An arginine near the start of a target helix is the most distinctive feature of this site, with hydrophobic side chains further along that helix and a glycine-containing loop nearby. The target is an FMN-binding domain-containing protein from Chloroflexota, and the binder is an 82-residue minibinder. Every structure and outcome here is computed, with nothing measured experimentally.

Target: MTTTPDATTTLGALYKDGSYTGSVADAHWGNVQVKVVIQNGKITDVSFLQYPNERSRSVMINEYADPQLSSEAIQAQSANVDIVTGATDTSEAFMQSLADALSQAKG

Starting binder: NKLIKKYEKKYKVPEIALYIIFNPVDDEPFDEDDEFLKDFLGYTEKQVDEIFDEIEKSVKDSKKTLKNAKQVKKLVKKLLAQ

The two are predicted to dock like this:
């Protein structure tokens, strides 16, 4: 009876547990950079290390969009989330940074 | 708040875009690269005229808010013409 291999995840199958910091992505009025936490092979947290916050308008947009983007990524278990309407640059930069973070978790 | 929900329901305008228009901020001019403008590019010019005519009527008594609405309308129409 053996060991069950809690099988080593091969490329592209599962995320490896850990915390991964994505690339810094340009959102035009500032940068977006995310950190992802993987537990038991799943995304359990996505947080913003950087977001555009020098203009009041950028703060308004990111306070609105960032929680939605994080929640959608956790629900989707991927960086492939919908653009938050009104926050296209932030959404695209989020997806770029998260995709980079997740690529580290796969490899 | 009530106005934001009205226009969000009636015209499907994004809530954050309406919030920005209705809450003027001093010394932050609008720029054609402002990301909230991109969601207006899915409308026709006629729809933009209708939306902003209603907004301007509802805020005509606030100089700052009316100025925001007119500036955003001008930028959206410029972008639609590209």
């Amino acid at each position: 009876m053996t060991t069950t291999p809690d099988a080593t995840t091969t490329l592209g199958a599962l995320y490896k547990d850990g915390s991964y910091t994505g690339s810094v992505a340009d959102a035009h009025w500032g940068n977006v950079q995310v950190k992802v936490v993987i537990q038991n092979g799943k995304i359990t947290d996505v947080s913003f290390l950087q977001y555009p916050n020098e203009r009041s308008r950028s703060v308004m947009i990111n306070e609105y969009a960032d929680p939605q983007l994080s929640s959608e990524a956790i629900q989707a278990q991927s960086a492939n989330v919908d653009i938050v309407t009104g926050a296209t640059d932030t959404s695209e930069a989020f997806m770029q940074s998260l995709a980079d973070a997740l690529s580290q978790a796969k490899g | 708040n009530k106005l934001i929900k009205k226009y969000e329901k009636k015209y499907k305008v994004p809530e954050i875009a309406l919030y920005i228009i209705f809450n003027p901020v001093d010394d932050e001019p609008f720029d054609e690269d402002d990301e909230f403008l991109k969601d207006f590019l899915g409308y026709t010019e006629k729809q933009v005229d209708e939306i902003f005519d209603e907004i301007e009527k509802s805020v005509k008594d606030s100089k700052k808010t009316l100025k925001n609405a007119k500036q955003v309308k001008k930028l959206v129409k410029k972008l639609l013409a590209q």

That arginine is target Arg57. At the start, it and target Arg55 form salt bridges with binder Asp34. The binder's second helix lies against target Met60, Ile61 and Tyr64, while its third meets the target stretch from Thr85 to Thr90. All changes are to the binder, and each design is built on and compared with the incumbent, the best design so far.

## Design 1: position 38

Lys38→Arg is predicted to be helpful and enters the incumbent. This third-helix position keeps its salt bridge to target Asp89 but stops resting against target Thr88. Arginine's broad guanidinium group may pair with the carboxylate more favorably than lysine's amine.

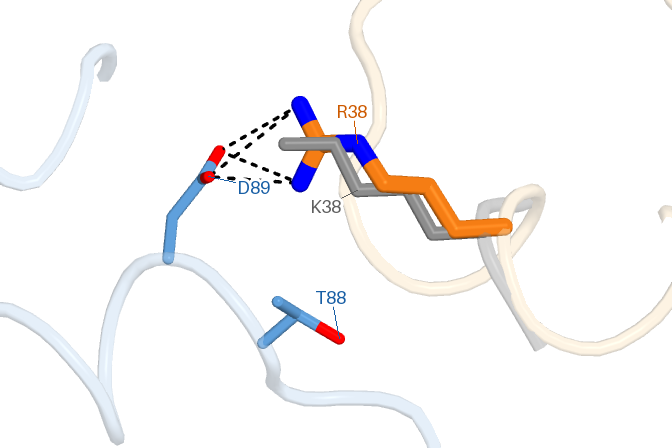
Lys38→Arg beside target Thr88 and Asp89, with the old side chain gray, the new one orange and target residues blue. In every panel, a dashed line is a polar contact in that particular model; the description keeps to bonds found in a majority of the models.

## Design 2: positions 16 and 20

Ile16→Phe + Ile20→Leu is expected to hurt and is dropped. In the second helix, Ile16 touches target Met60, Ile61, Tyr64 and Gly86, whereas Phe16 reaches only Ile61 and Tyr64. Leu20 trades target Arg57 for Met60, and binder Glu15 and Phe36 also lose contacts. Thinner packing may be the cost, though neither change can be singled out.

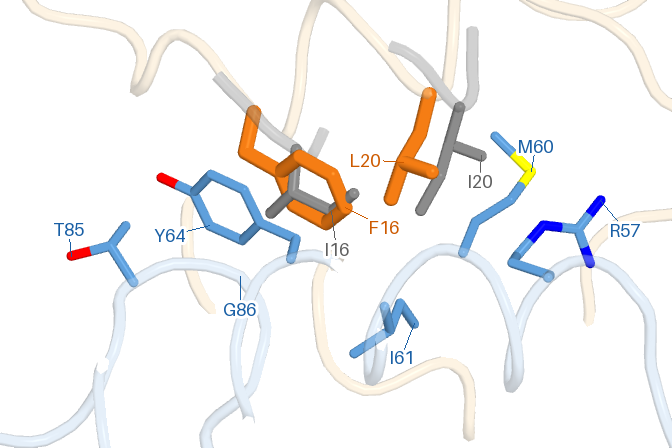
Ile16→Phe + Ile20→Leu with target Arg57, Met60, Ile61, Tyr64 and Gly86.

## Design 3: position 30

For Phe30→Ile, the predicted effect is negative, so the incumbent stands. Either side chain at this loop position lies against target Arg57. Binder Glu35 loses its hydrogen bond to the target Thr90 side chain, suggesting an indirect effect.

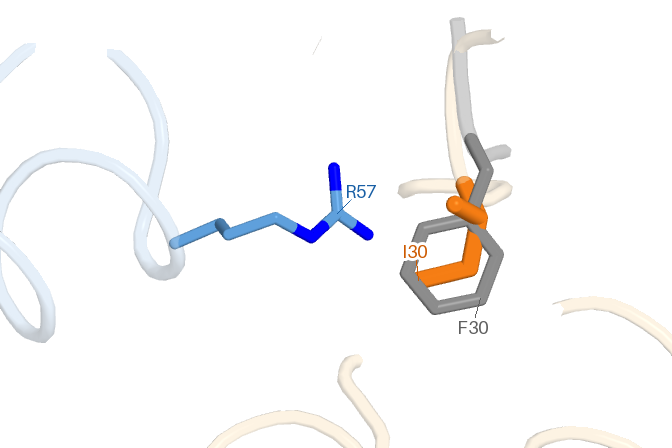
Phe30→Ile next to target Arg57.

## Design 4: positions 16 and 68

Ile16→Phe + Asn68→Gln is predicted to be very harmful and is discarded. Ile16 sits on the target's hydrophobic patch, while Asn68, in the fifth helix, has no stable target contact. The new binder cannot be placed reliably, so there are no new contacts to explain the result.

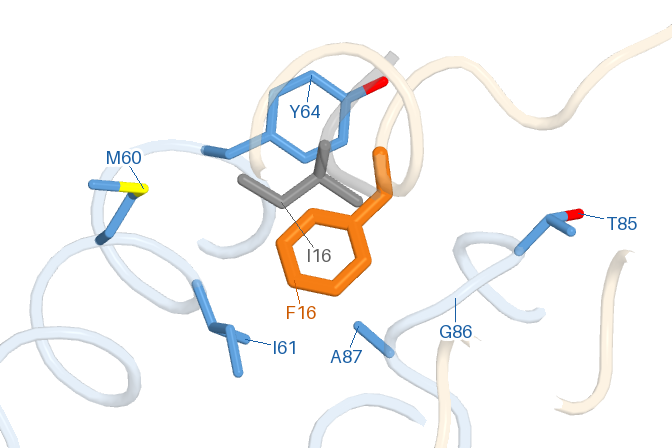
Ile16→Phe among target Met60, Ile61, Tyr64 and Gly86.

## Design 5: positions 31 and 36

Asp31→Met + Phe36→Gln is expected to hurt badly and is not kept. In the incumbent, loop residue Asp31 leans on target Trp29 and third-helix Phe36 on target Arg57. No trustworthy arrangement emerges afterward. Losing the aromatic ring could loosen the packing, but losing the loop's charge could matter too.

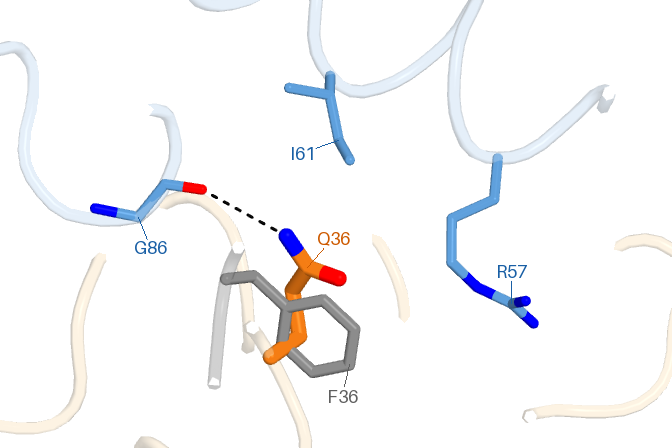
Phe36→Gln with target Arg57, Ile61 and Gly86.

## Design 6: positions 14, 36 and 39

Pro14→Leu + Phe36→Leu + Asp39→Ser has a strongly negative predicted effect, leaving the incumbent in place. Pro14, in a loop, and Asp39, in the third helix, both touch target Thr85, and Asp39 hydrogen-bonds to the target Gly86 backbone. Serine may be too short for that bond, but Phe36's contact with target Arg57 is also at stake, and the new complex is too uncertain to tell.

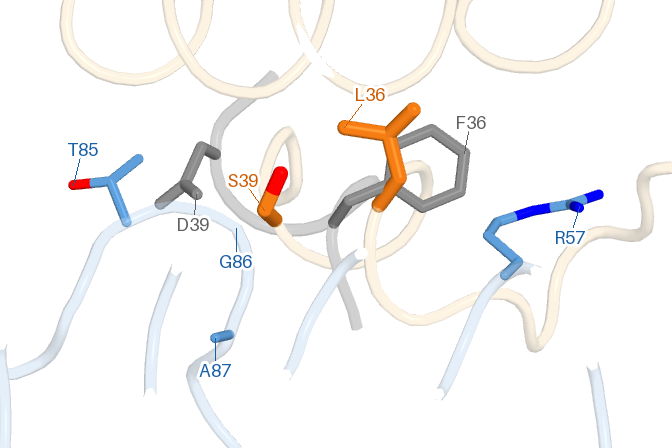
Asp39→Ser + Phe36→Leu near target Arg57, Thr85, Gly86 and Ala87.

## Design 7: positions 15 and 39

Glu15→Ile + Asp39→Glu is predicted to be very harmful and is set aside. Glu15, in the second helix, originally rests on target Tyr64, and the changed binder finds no dependable position. Glu39 keeps the charge but adds a methylene, which might spoil the hydrogen bond to target Gly86. Ile15 could equally be responsible.

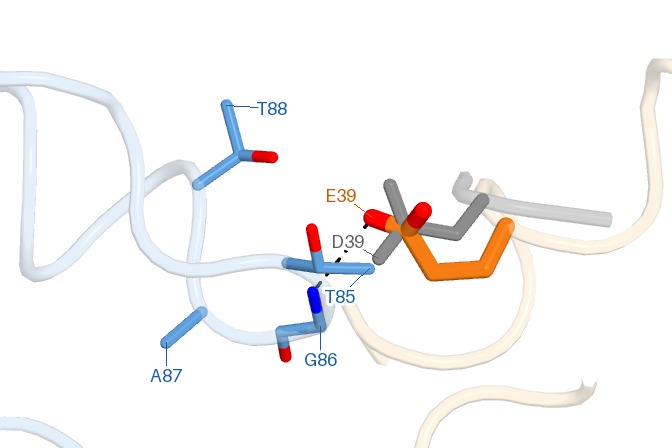
Asp39→Glu beside target Thr85, Gly86, Ala87 and Thr88.

## Design 8: positions 25, 28 and 38

Val25→Lys + Glu28→Tyr + Arg38→Asn is expected to hurt, and none is kept. In the binder's loop, Lys25 replaces packing against target Ser56 with a hydrogen bond from its own backbone. Tyr28 lacks glutamate's side-chain hydrogen bonds to the backbone of target Ser56 and Arg57. Asn38 gives up the salt bridge to target Asp89 and only grazes Thr88. Either lost charge could contribute.

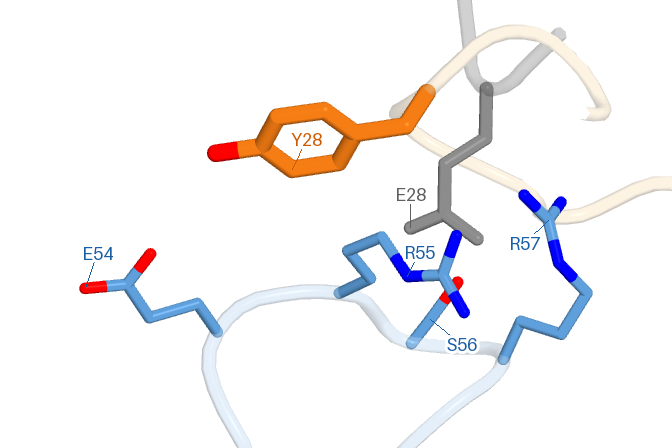
Glu28→Tyr with target Arg55, Ser56 and Arg57.

## Design 9: positions 16, 20 and 30

Ile16→Leu + Ile20→Leu + Phe30→Ile is expected to help, and all three join the incumbent. Leu16 exchanges target Met60 for Ala87 while keeping Ile61, Tyr64 and Gly86. Leu20 picks up target Met60 in place of Arg57, which Ile30 only brushes, and binder Glu15 gains a hydrogen bond to target Tyr64.

Leu20 and Ile30 each appear in an earlier losing design, so the gain probably reflects how these side chains fit together.

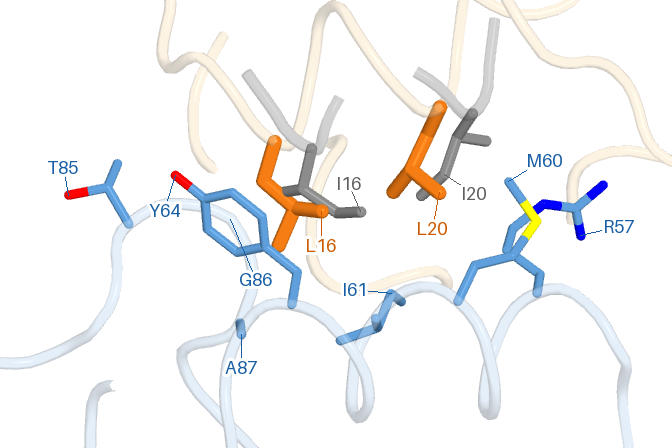
Ile16→Leu + Ile20→Leu against target Arg57, Met60, Ile61, Tyr64, Gly86 and Ala87.

## Design 10: position 28

The predicted effect of Glu28→Gln is negative, so glutamate stays. Gln28 still touches target Arg55 and bonds to Arg57 through its own backbone, but loses the Ser56 packing and the side-chain hydrogen bonds to the Ser56 and Arg57 backbone. Since the two side chains are similar in size, the carboxylate probably matters: it suits the exposed NH groups at a helix's start.

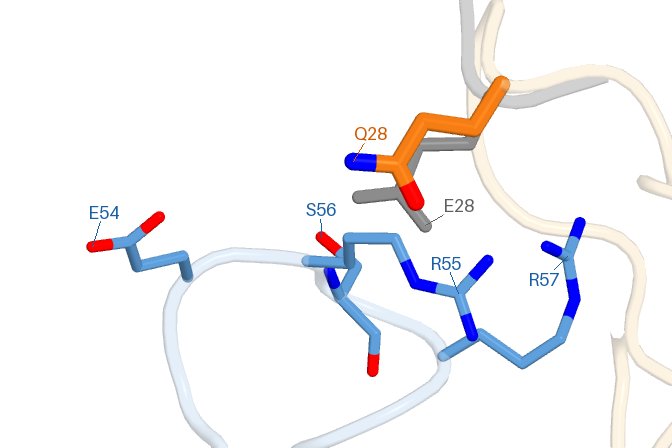
Glu28→Gln beside target Arg55, Ser56 and Arg57.

## Design 11: positions 25 and 35

Val25→Thr + Glu35→Tyr is predicted to be severely harmful and is rejected. In the incumbent, Val25 touches target Ser56, and third-helix Glu35 hydrogen-bonds to the backbone of target Thr88, Asp89 and Thr90, capping another helix. The variant has no reliable binding mode. Tyrosine is unlikely to reproduce that cap, although Thr25 may share the blame.

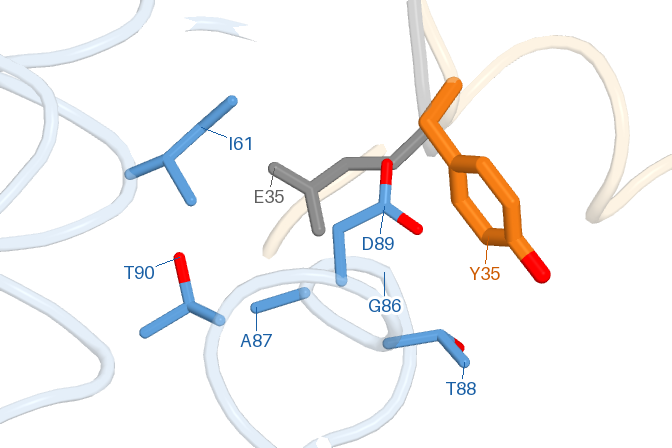
Glu35→Tyr with target Ile61, Thr88, Asp89 and Thr90.

## Design 12: positions 8 and 50

Glu8→His + Glu50→Lys has a positive predicted effect, and both are carried forward. These positions, in the first and fourth helices, make no lasting target contact before or after. Binder Leu20 gains target Arg57, while binder Glu15 loses its bond to target Tyr64 and binder Glu35 leaves target Ile61. Those shifts do not explain the gain; the binder's altered charge is one possibility.

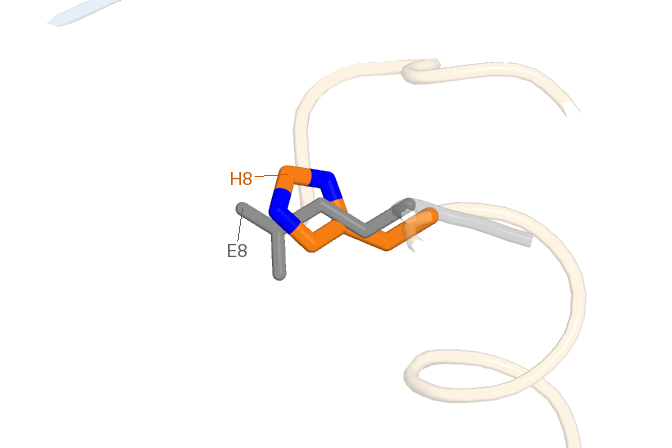
Glu8→His, with no target residue near enough to draw.

## Design 13: positions 16 and 61

Leu16→Phe + Asp61→Gly is predicted to be harmless but no improvement, so the incumbent stays. Phe16 keeps target Ile61 and Tyr64 and loses Gly86 and Ala87. Binder Leu20 comes off the target, while binder Glu35 regains target Ile61. Binder position 61, in a loop, stays outside the interface.

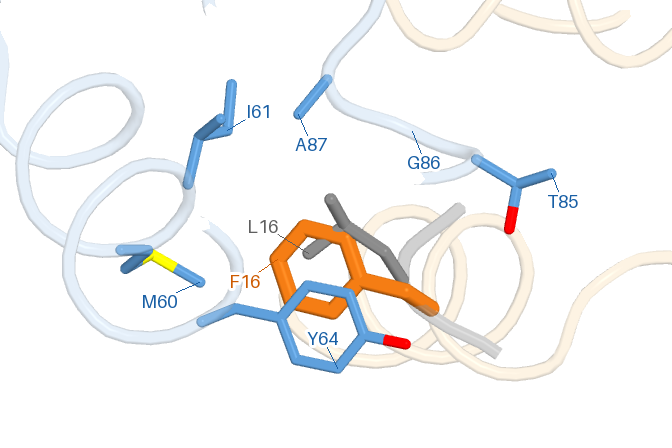
Leu16→Phe near target Ile61, Tyr64, Gly86 and Ala87.

## Design 14: positions 20 and 35

Leu20→Tyr + Glu35→His is expected to hurt greatly and is dropped. Leu20 lies against target Arg57, Met60 and Ile61, where tyrosine may be too bulky, and histidine is a poor substitute for a helix-capping carboxylate. With no convincing complex to inspect, both remain guesses, though both designs replacing Glu35 fare very poorly.

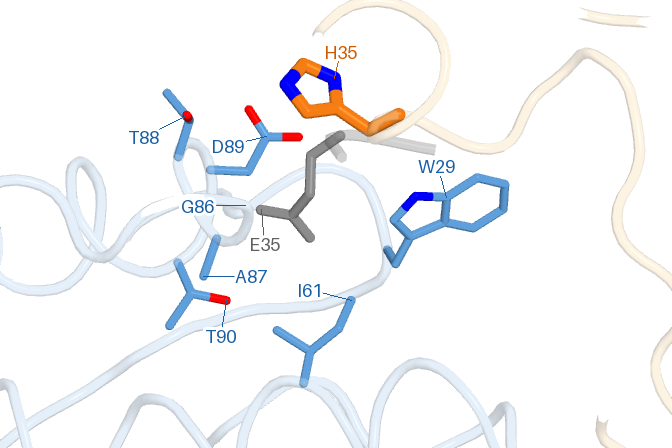
Glu35→His among target Trp29, Ile61, Thr88, Asp89 and Thr90.

## Design 15: position 16

Leu16→Phe alone has a neutral predicted effect and is not adopted. The contacts shift as in design 13: Phe16 leaves target Gly86 and Ala87, binder Leu20 disengages, and binder Glu35 reaches target Ile61. The larger ring may offset the lost packing in this setting. The comparison also suggests Asp61→Gly does little.

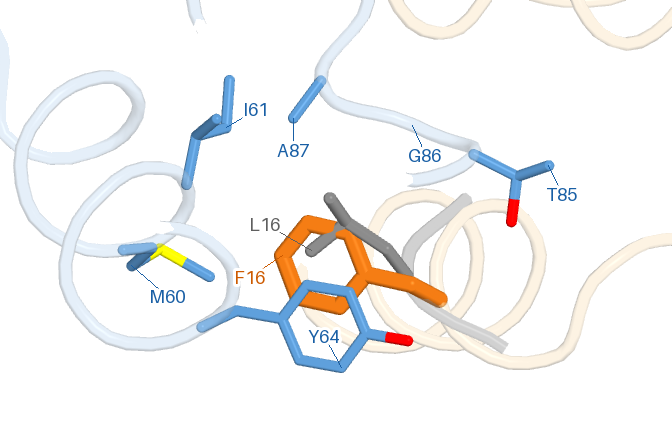
Leu16→Phe with target Met60, Ile61, Tyr64 and Gly86.

## Design 16: position 38

Arg38→Gly is predicted to be harmful, so arginine remains. The salt bridge to target Asp89 disappears. Binder Glu35 shifts toward target Gly86 and Thr88, losing its bond to the Thr90 backbone, and binder Asp33 leaves target His28. Besides removing a charge pair, glycine may loosen the helix that presents Glu35.

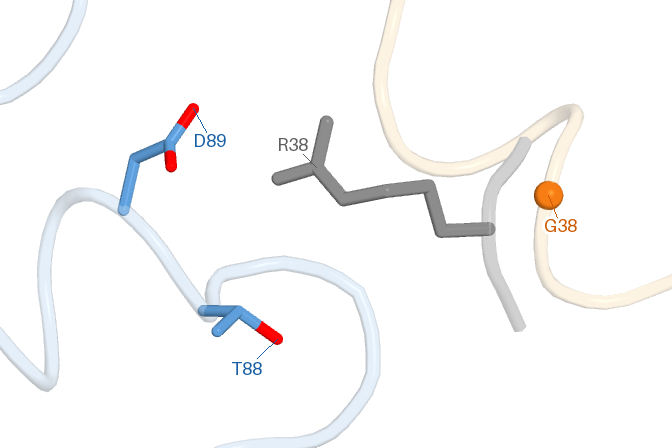
Arg38→Gly beside target Thr88 and Asp89.

## Design 17: positions 16 and 68

Leu16→Phe + Asn68→Gln is expected to help and becomes the incumbent. Phe16 again keeps only target Ile61 and Tyr64, and Gln68 just skims target Arg57. Binder Asp33 gains hydrogen bonds to target His28 and, through its own backbone, Trp29. Binder Glu35 regains target Ile61, while binder Leu20 and Val25 shed contacts.

Only Gln68 separates this from design 15, so it appears to supply the gain, perhaps indirectly. Yet the same two residues fare very badly in design 4, so their value seems to depend on the intervening changes.

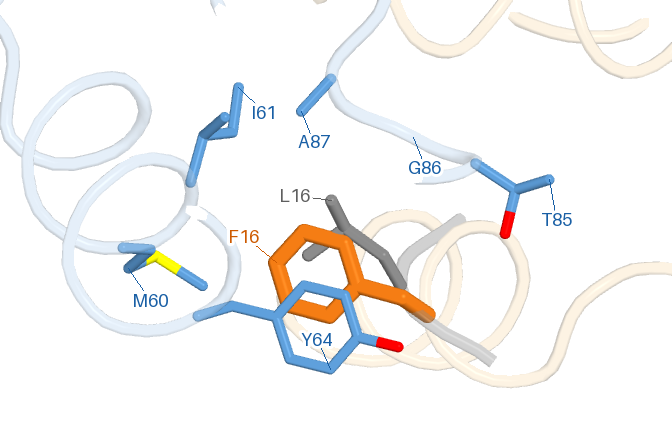
Leu16→Phe against target Met60, Ile61, Tyr64 and Ala87.

## Design 18: positions 7 and 45

Tyr7→Phe + Glu45→Asp is expected neither to help nor to hurt, and is left out. These conservative changes, in the first and fourth helices, involve no persistent target contact before or after.

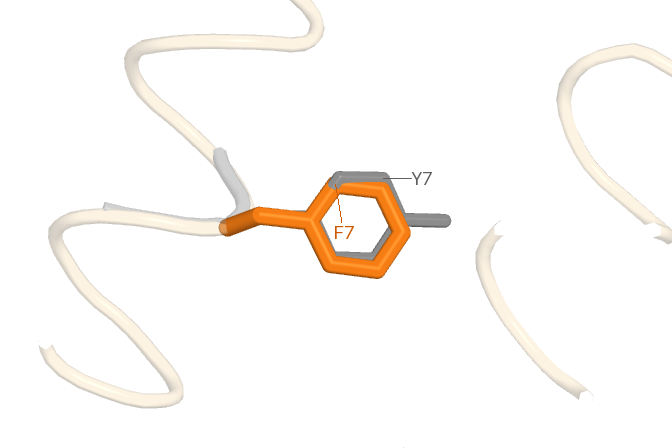
Tyr7→Phe, with no target residue close enough to show.

## Design 19: positions 62 and 76

For Ser62→Asp + Val76→Ile, the predicted effect is negligible, and the incumbent holds. Position 62 is in a binder loop and 76 in the fifth helix, and neither engages the target with either side chain.

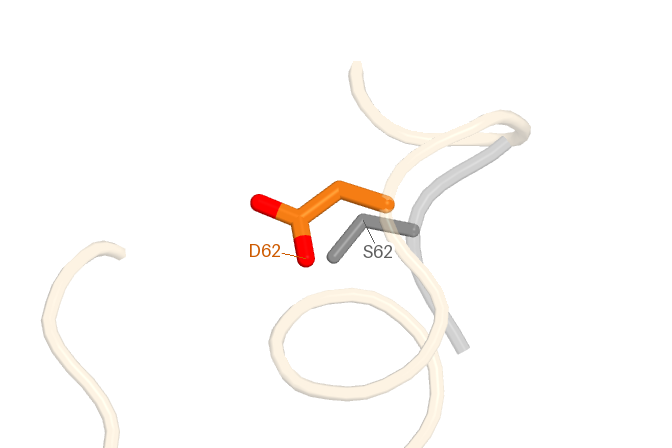
Ser62→Asp, with no target residue within drawing range.

## What the predictions favor

The best overall is design 17, predicted to be far better than the start. It carries Glu8→His + Ile16→Phe + Ile20→Leu + Phe30→Ile + Lys38→Arg + Glu50→Lys + Asn68→Gln.

Final binder: NKLIKKYHKKYKVPEFALYLIFNPVDDEPIDEDDEFLRDFLGYTEKQVDKIFDEIEKSVKDSKKTLKQAKQVKKLVKKLLAQ

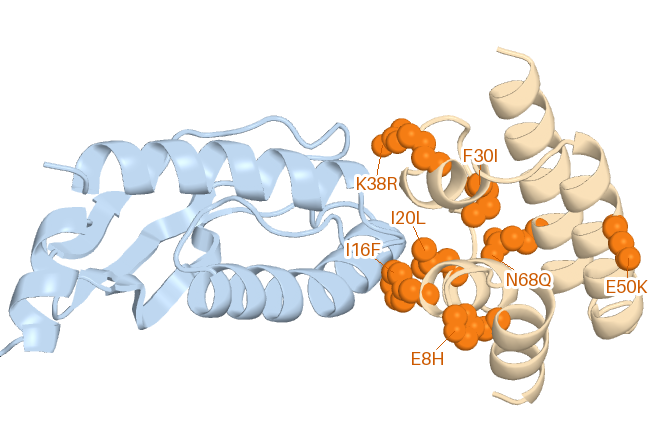
The final complex, with the target pale blue, the binder pale orange and side chains that differ from the start as orange spheres.

The predictions favor binder carboxylates aimed at the target's backbone: Glu28 at Ser56 and Arg57, Glu35 at Thr88 through Thr90, and Asp39 at Gly86. The case for Glu28 is cleanest, since the others are only changed alongside other residues. Opposite target Asp89, binder position 38 does best with arginine. Binder Asp34 pairs with target Arg55 and Arg57, and binder Asp33 meets target His28 and Trp29, though neither aspartate is varied.

The target's Met60, Ile61 and Tyr64 patch is covered by binder Phe16, Tyr19 and Leu20, with binder Pro14 and Phe36 against target Thr85 and Gly86. The favored hydrophobic shapes at binder positions 16, 20 and 30 depend on the rest of the sequence, so judge them in combination. The predictions argue against removing the charge at binder position 28 or 38 and, less directly, against replacing binder Glu35, Phe36 or Asp39.